Mutating a nanobody against ParE from Spirosoma

The target is the plasmid stabilization system protein ParE from Spirosoma: MDYTIAWSDEAKENYRLIALYLLDAFGFSVADKFTDTINSKLRILETMPFIGRRLDNLTAVRKLPLQPYNIIYYAVIERQVIVLNILDSRKIVVS

The starting nanobody, numbered sequentially and not by an antibody scheme, is: DVQLVESGGGLVQPGGSLRLSCAASESPISNLHLAWYRQGPGEQRELVAVILKSGLLLYADSVKGRFTISRDNAKNMVYLLMSNLRPEDTAVYYCNRESSEPWGQGTQVTVSS

The two are predicted to dock like this:
């Protein structure tokens, strides 16, 4: 039984911005590897959507790490995995 | 050793459309990163659109929503579909695997009334 992947507008934009940054700073191969890693994680979520840890302060939201520094934030609603954001953990201010 | 030749440029009115083609020879394009660049008069060459080996499409902000990069592996072709063209899109357009030498002759796009 498979889930479908949907993307919030914010997640799409941040994904694009990260990929463009990697392309400009480190070249095509690094940007491409980032993309392959995301696609691989999303394929896992299509069959095992509950493997990401719940956030303490937003329990409907789950996170799944992307080595080395990025995190996929997502929610599962009905038969959809909704990618809410992809963020660099070094740029997130935790208080 | 892939050889890339640009074509399909021309004179078009503002708001018009063009499709640029990039014919590849000597090697297949199916496992390459491919990109379109452009250089306006007196300007530096700038990235316009990318199709990564993984299939992700990336666009410069100035063309996002108006341009579409694609490829046809069977025909060994890369395309840039340009719509809603503006005078500032006037440039020589280049196709390349990455931002590496050598560059082709490019294809001129001129947007003018």
């Amino acid at each position: 039984m498979d889930y479908t992947i949907a993307w919030s507008d914010e997640a799409k934009e941040n994904y694009r911005l990260i990929a463009l940054y990697l392309l400009d700073a480190f070249g095509f191969s690094v940007a491409d590897k980032f993309t392959d890693t995301i696609n691989s994680k999303l394929r896992i979520l299509e069959t095992m959507p509950f493997i990401g840890r719940r956030l303490d302060n937003l329990t409907a939201v789950r996170k799944l790490p992307l080595q080395p520094y990025n995190i996929i934030y997502y929610a599962v609603i009905e038969r959809q995995v909704i990618v809410l954001n992809i963020l660099d953990s070094r740029k997130i201010v935790v208080s | 050793d892939v050889q890339l030749v640009e074509s399909g440029g021309g004179l078009v009115q503002p708001g018009g459309s063009l499709r640029l083609s990039c014919a590849a020879s000597e090697s297949p394009i199916s496992n390459l990163h491919l990109a379109w660049y452009r250089q306006g008069p007196g300007e530096q060459r700038e990235l316009v659109a990318v199709i990564l080996k993984s299939g992700l499409l990336l666009y410069a902000d100035s063309v996002k929503g108006r341009f579409t990069i694609s490829r046809d592996n069977a025909k060994n072709m890369v395309y840039l579909l340009m719509s809603n063209l503006r005078p500032e899109d006037t440039a020589v357009y280049y196709c390349n695997r990455e931002s590496s030498e050598p560059w082709g002759q490019g294809t001129q796009v001129t947007v003018s009334s």

Every structure and every change in binding described here comes from computation, not from measurement.

Round 1 mutates the nanobody's histidine 33 to aspartate, and the variant should bind far less tightly than the starting design, our first reference. His33, in the CDR1 loop, rests against the target's Phe28 and Asp32. Aspartate removes the ring and brings a negative charge close to Asp32, so lost packing and repulsion are both plausible causes. The variant cannot be placed reliably on the target, which leaves its new contacts unknown.

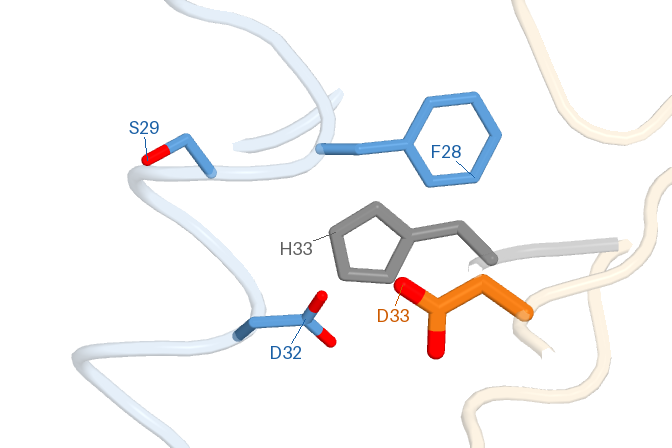
Histidine 33 to aspartate, with the old side chain in gray, the new one in orange, and the target's Phe28, Ser29 and Asp32 in blue. These views use one predicted model apiece and draw its polar contacts as dashes; the description keeps to bonds found in a majority of the models.

Round 2 tries histidine 33 to isoleucine with glutamate 98 to serine, and predicted binding drops. In the reference, both His33 and the CDR3 residue Glu98 lie against the target's Phe28. No dependable complex emerges, but a branched aliphatic group and a small hydroxyl may cover that aromatic ring less well. We cannot divide the loss between the two mutations.

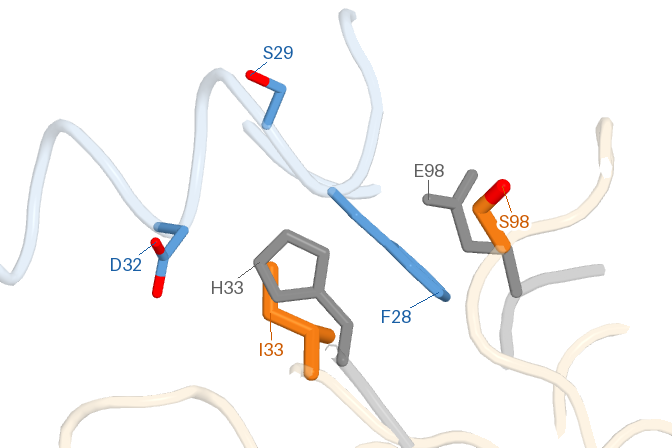
Histidine 33 to isoleucine and glutamate 98 to serine, beside the target's Phe28, Ser29 and Asp32.

When round 3 introduces leucine 52 to proline and leucine 58 to asparagine, computed affinity falls sharply. Both leucines belong to CDR2 and meet helical parts of the target: Leu52 touches its Ala31 and Asp32, and Leu58 its Arg16, Ala19 and Leu20. The new arrangement is uncertain. Proline may distort the loop, and polar asparagine seems a poor partner for a largely nonpolar patch.

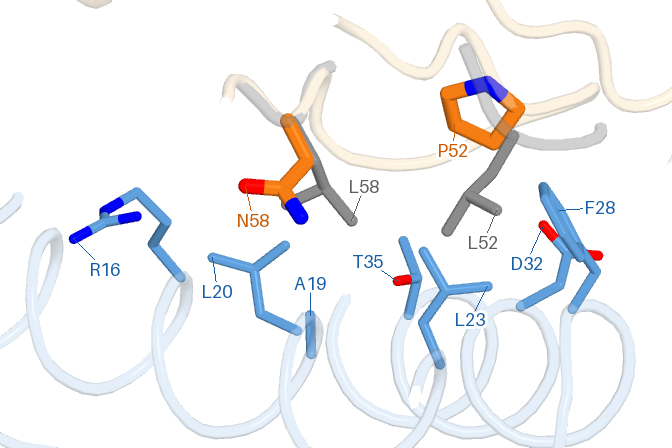
Leucine 52 to proline and leucine 58 to asparagine, overlaid on the reference pose near the target's Arg16, Ala19, Leu20 and Asp32.

Under round 4's mutations, leucine 52 to valine and tyrosine 59 to phenylalanine, modelled binding is much worse. Valine may be too short to reach the target's Ala31 and Asp32 as leucine does. The binder's Tyr59, also in CDR2, only grazes the target's Arg16 and Leu20, and loses just a hydroxyl. Both changes look conservative, and without a trustworthy structure neither can be singled out.

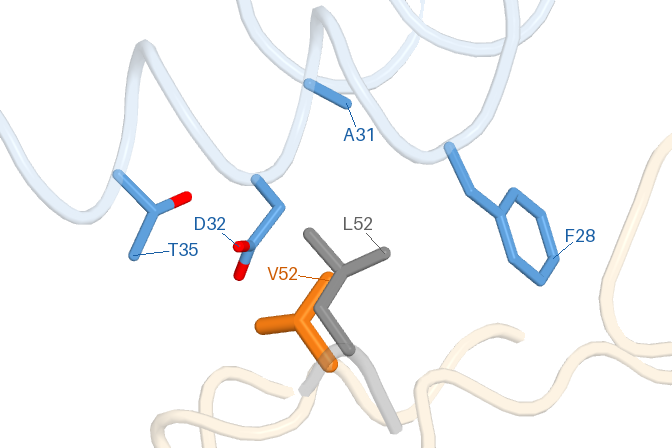
Leucine 52 to valine, with the target's Phe28, Ala31, Asp32 and Thr35.

According to the prediction for round 5, leucine 58 to glutamine with glutamate 98 to lysine makes the binder worse at holding the target. The first mutation again offers a polar amide to the target's Ala19 and Leu20, and the second reverses a charge next to its Phe28. Either could be responsible, as the variant's position on the target is unresolved.

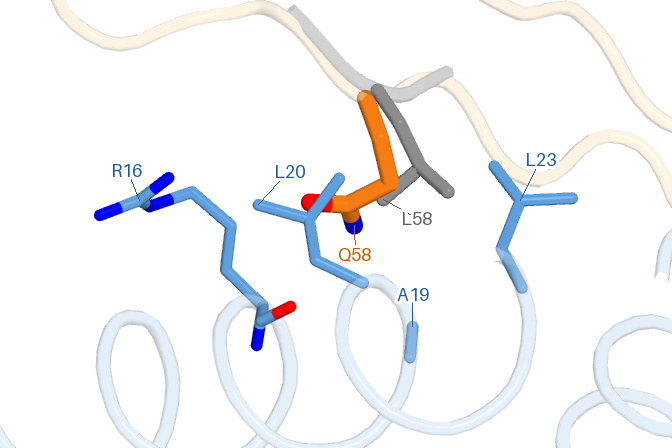
Leucine 58 to glutamine, with the target's Arg16, Ala19, Leu20 and Leu23.

The round 6 variant, serine 54 to leucine, should bind far more weakly than the reference. Ser54 in CDR2 hydrogen bonds to the target's Asp32, including through the backbone, and sits against its Thr35. The new contacts cannot be read with confidence, but this is a single mutation, so the loss belongs to position 54. The likely need is for a small side chain that can hydrogen bond.

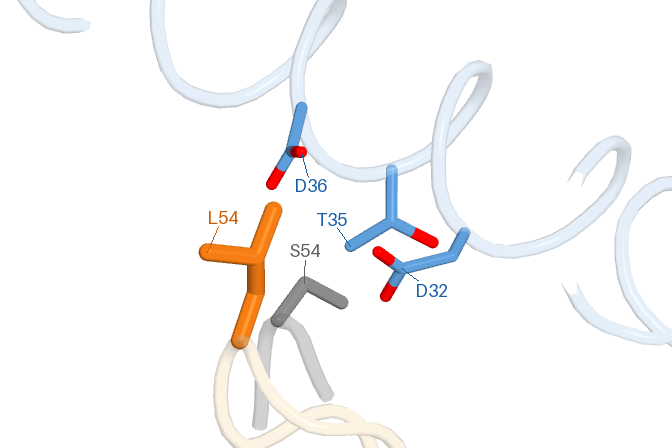
Serine 54 to leucine, overlaid on the reference pose near the target's Asp32, Thr35 and Asp36.

Round 7 tries tyrosine 59 to asparagine with glutamate 98 to isoleucine, and binding drops steeply in the model. The binder gives up a ring that brushes the target's Arg16 and Leu20, and an acidic side chain that meets its Phe28. Isoleucine might seem a natural neighbor for phenylalanine, yet the pair yields no convincing complex, and the old contacts do not explain so large a loss.

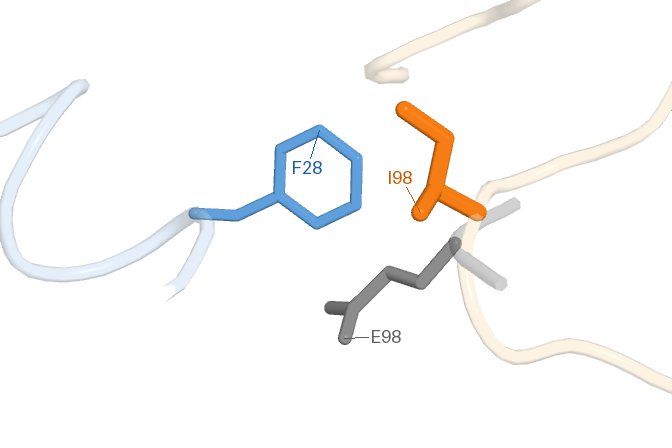
Glutamate 98 to isoleucine, beside the target's Phe28.

When round 8 puts tyrosine 59 to threonine and glutamate 98 to aspartate into the binder, predicted affinity rises. The mutated residues behave much as before: Thr59 lightly touches the target's Arg16 and Leu20, and Asp98 stays against its Phe28. The differences appear around the target's Asp32, which gains a hydrogen bond from the binder's His33 and packing from its Lys53, while losing contact with its Leu52. The binder's Ser54 shifts its hydrogen bonding from Asp32 to the target's Thr35. This suggests a modest resettling of the interface, which we cannot assign to either mutation alone. Both carry forward in the new reference.

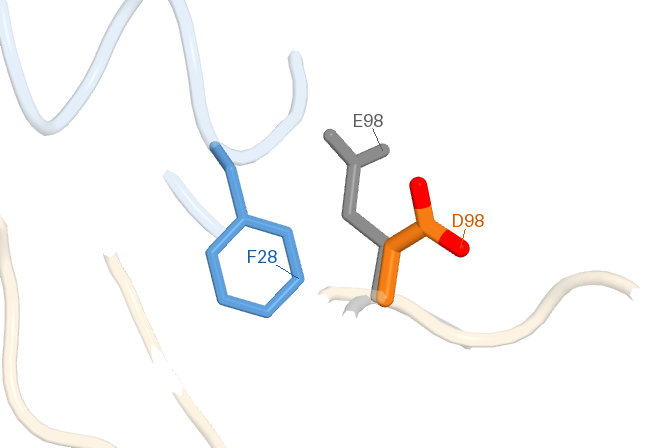
Glutamate 98 to aspartate, beside the target's Phe28.

Under alanine 35 to asparagine and serine 54 to arginine, in round 9, expected binding is far worse. In the reference, the binder's Ala35 in CDR1 touches the target's Phe28, and its Ser54 hydrogen bonds to the target's Thr35. Two small residues become larger ones, so crowding is a reasonable guess, although the predicted complex is too uncertain to confirm it.

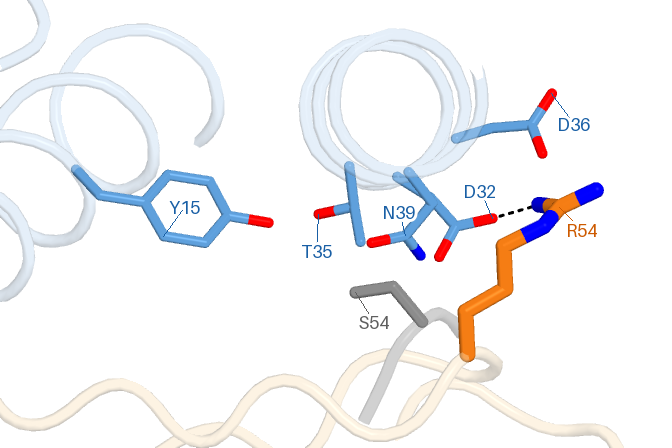
Serine 54 to arginine, with the target's Tyr15, Asp32, Thr35, Asp36 and Asn39.

The prediction for round 10 is that lysine 53 to arginine makes the binder better at holding the target. Lys53 in CDR2 lies against the target's Asp32 and makes a backbone hydrogen bond with it. Arginine keeps both interactions and adds a salt bridge to the target's Asp36. Since the charge is unchanged, the gain probably comes from the longer reach and broader hydrogen bonding of the guanidinium group. Arg53 joins the reference.

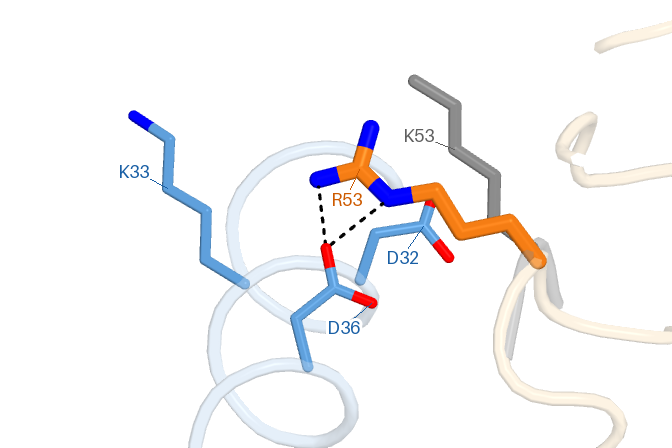
Lysine 53 to arginine, with the target's Asp32, Lys33 and Asp36.

Round 11's variant, leucine 52 to phenylalanine, should bind much less tightly than the reference. Leu52 at this stage contacts the target's Ala31, whereas the ring also reaches its Asp32 and Thr35. Meanwhile the binder's Val50 loses touch with the target's Leu23. The ring may not fit comfortably in the loop as it stands, but the contacts alone do not account for the size of the drop. Touching more residues does not guarantee a better prediction.

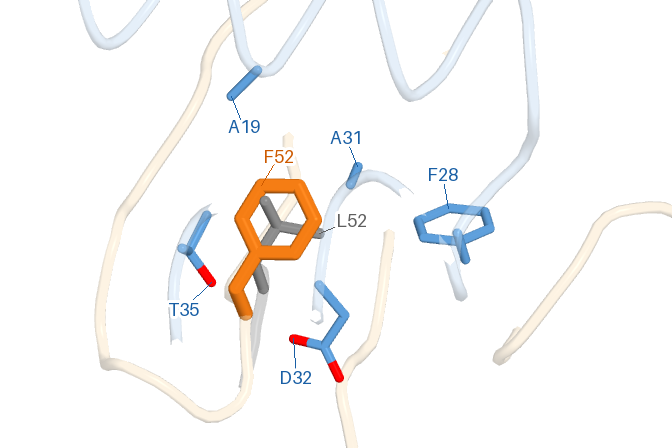
Leucine 52 to phenylalanine, with the target's Ala19, Phe28, Ala31, Asp32 and Thr35.

Round 12 tries histidine 33 to tyrosine with leucine 57 to tyrosine, and computed binding drops a long way. His33 now hydrogen bonds to the target's Asp32 as well as lying against it and Phe28, while the binder's Leu57 in CDR2 only skims the target's Arg16. The variant has no well-defined placement. A larger ring at 33 may spoil the hydrogen bond, though Tyr57 could also contribute.

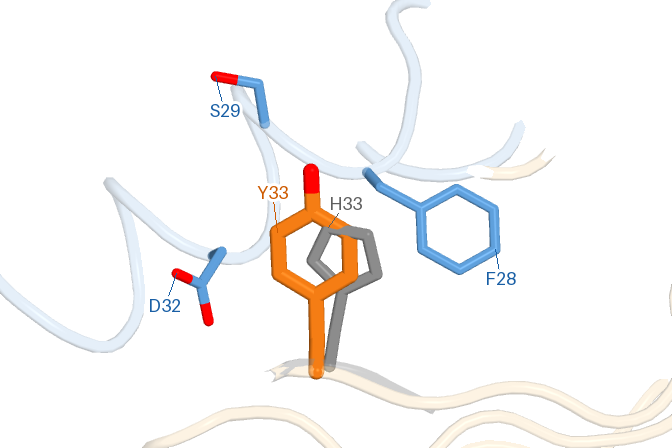
Histidine 33 to tyrosine, with the target's Phe28, Ser29 and Asp32.

When round 13 introduces valine 50 to threonine and threonine 59 to isoleucine, predicted affinity holds about level. Threonine has nearly the shape of valine, and at this CDR2 position it keeps the contacts with the target's Leu23 and Phe28. The binder's Ile59 makes no consistent contact where Thr59 made faint ones, and its Leu58 now reaches the target's Leu23. The pair appears tolerated but brings no gain, so the reference is unchanged.

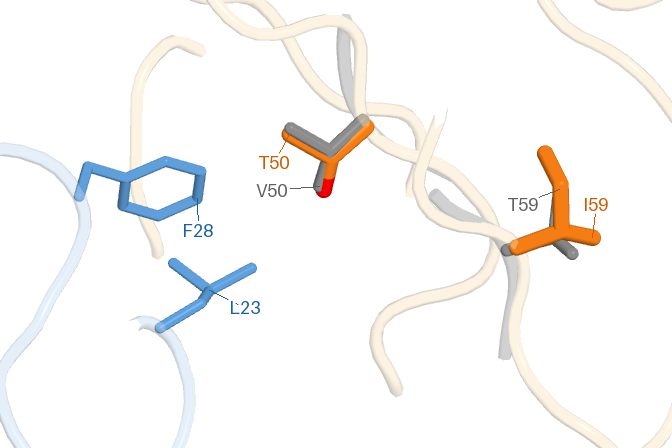
Valine 50 to threonine and threonine 59 to isoleucine, with the target's Leu23 and Phe28.

Under round 14's arginine 53 to glutamine and arginine 97 to tyrosine, modelled binding is far worse. Gln53 retains the packing and backbone hydrogen bond with the target's Asp32 but, being neutral, loses the salt bridge to its Asp36. In CDR3, Tyr97 lacks the slight contact Arg97 has with the target's Phe28, and the binder's Asp98 comes away from that ring too. A cost from the missing salt bridge agrees with round 10, but the CDR3 changes may share the blame.

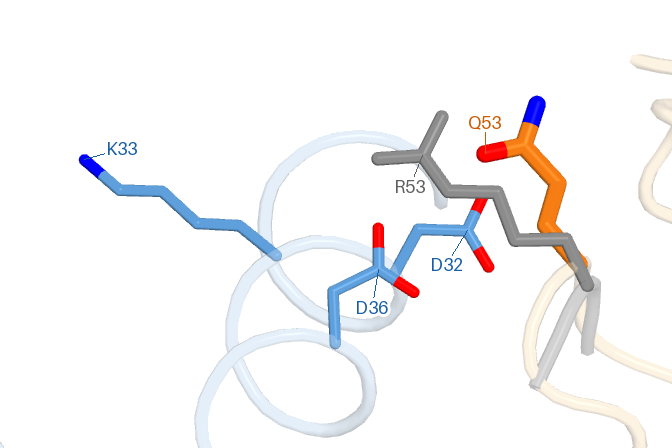
Arginine 53 to glutamine, with the target's Asp32, Lys33 and Asp36.

In round 15's variant, valine 50 to phenylalanine with leucine 52 to tyrosine, the predicted interaction is greatly weakened. Val50 sits against the target's Leu23 and Phe28, and Leu52 against its Ala31. Two aromatic rings so close together may overfill this space, although there is no reliable structure in which to check.

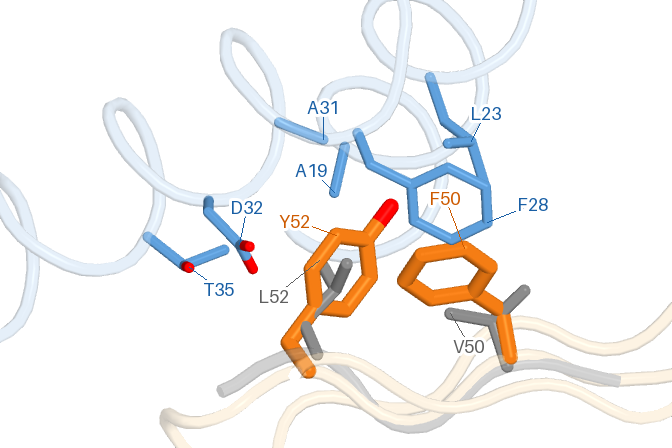
Valine 50 to phenylalanine and leucine 52 to tyrosine, overlaid on the reference pose near the target's Leu23, Phe28 and Ala31.

According to the prediction for round 16, serine 54 to tryptophan with leucine 56 to methionine leaves the binder far worse at holding the target. Ser54 touches and hydrogen bonds to the target's Thr35, and its CDR2 neighbor Leu56 lies against the target's Tyr15 and Thr35. The new contacts are unresolved, and methionine may play a part. Still, each variant with a bulky residue at 54 has fared badly, which suggests limited room there.

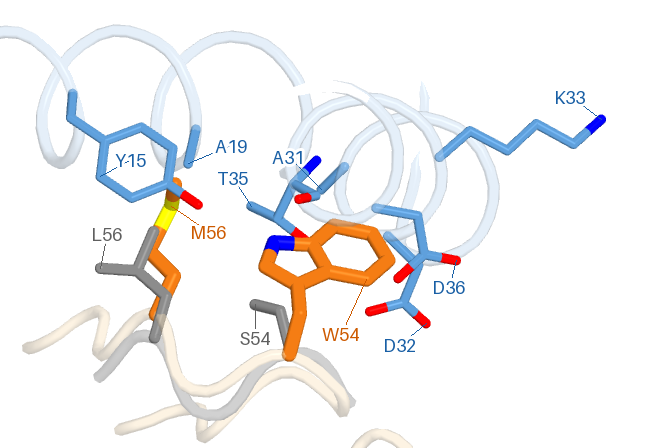
Serine 54 to tryptophan and leucine 56 to methionine, overlaid on the reference pose near the target's Tyr15, Asp32 and Thr35.

The round 17 variant, leucine 52 to phenylalanine with leucine 57 to proline, should bind far more tightly than the reference. As in round 11, Phe52 extends from the target's Ala31 to its Asp32 and Thr35, and the binder's Val50 parts from the target's Leu23. This time Pro57 replaces a glancing contact with the target's Arg16 by a backbone hydrogen bond to its Tyr15. Elsewhere, the binder's Arg53, Leu56 and Lys64 gain packing against the target's Asp36, Ile38 and Arg16, respectively.

Rounds 11 and 17 start from the same reference, so it is the proline that turns a large predicted loss into a large gain. Its restricted backbone may hold CDR2 in a shape that accommodates the ring. Proline is not tested alone, so we cannot tell whether it needs Phe52. Both mutations enter the reference.

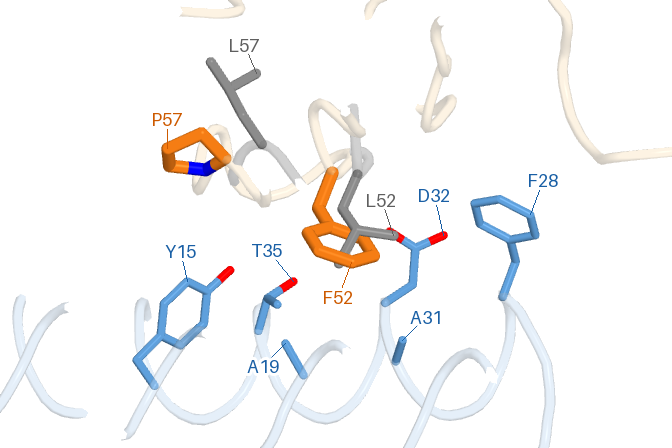
Leucine 52 to phenylalanine and leucine 57 to proline, with the target's Tyr15, Ala31, Asp32 and Thr35.

Round 18 tries alanine 35 to methionine with phenylalanine 52 to threonine, and predicted binding drops heavily. Threonine is probably too small to span the target's Ala31, Asp32 and Thr35 as the ring does. Methionine may crowd the target's Phe28, which the binder's Ala35 only just reaches. The model settles on no clear complex, so both explanations remain open.

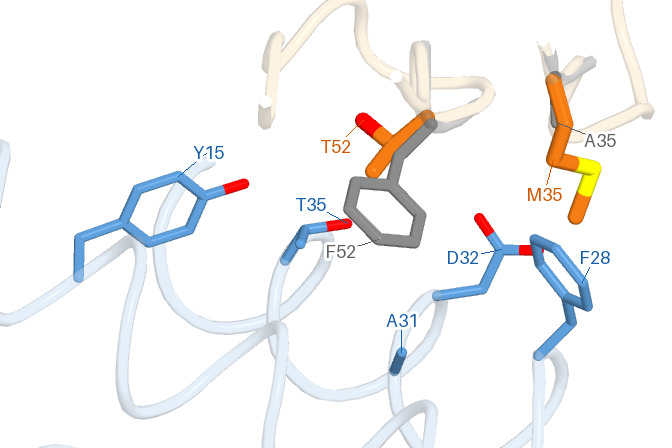
Alanine 35 to methionine and phenylalanine 52 to threonine, overlaid on the reference pose near the target's Phe28, Ala31, Asp32 and Thr35.

The best design overall is that of round 17, which carries Phe52, Arg53, Pro57, Thr59 and Asp98. Its interface is modelled with confidence, and it is predicted to bind far better than the starting nanobody.

Its sequence is: DVQLVESGGGLVQPGGSLRLSCAASESPISNLHLAWYRQGPGEQRELVAVIFRSGLPLTADSVKGRFTISRDNAKNMVYLLMSNLRPEDTAVYYCNRDSSEPWGQGTQVTVSS

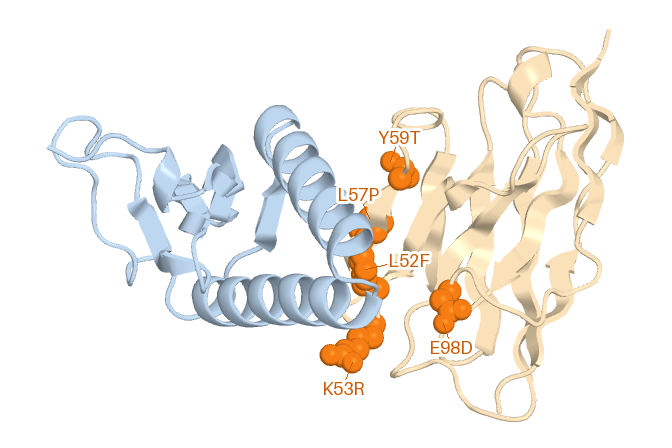
The whole final complex, with the target in pale blue, the binder in pale orange, and the side chains that differ from the start as orange spheres.

The predictions favor a binder that lays CDR2 across the target's helical surface, with support from the other two loops at the target's Phe28. Around that ring they favor histidine at binder position 33, which also hydrogen bonds to the target's Asp32, a valine-sized residue at 50, and aspartate at 98, whose benefit is seen only together with Thr59. Along the target's stretch from Ala31 to Asn39, they favor arginine at 53 for the salt bridge to Asp36, a small serine at 54 for the hydrogen bond to Thr35, and phenylalanine at 52 provided that proline is present at 57.

At the target's Tyr15, the favored partners are the binder's nonpolar Leu56 and the backbone of its Pro57. The binder's Leu58 covers the target's Arg16, Ala19 and Leu20, and in the final model its Thr59 makes a backbone hydrogen bond with Arg16. The framework residues Asp61 and Lys64, never mutated here, form salt bridges with the target's Arg16 and Glu13, respectively, although Lys64 also lies near the like charge of Arg16.

The clearest things to avoid, each predicted to be harmful on its own, are aspartate at 33, leucine at 54, and phenylalanine at 52 without the proline. Paired mutations argue more tentatively against other replacements for His33, larger residues at 35 and 54, an aromatic ring at 50, small residues at 52, loss of the positive charge at 53, and polar amides at 58.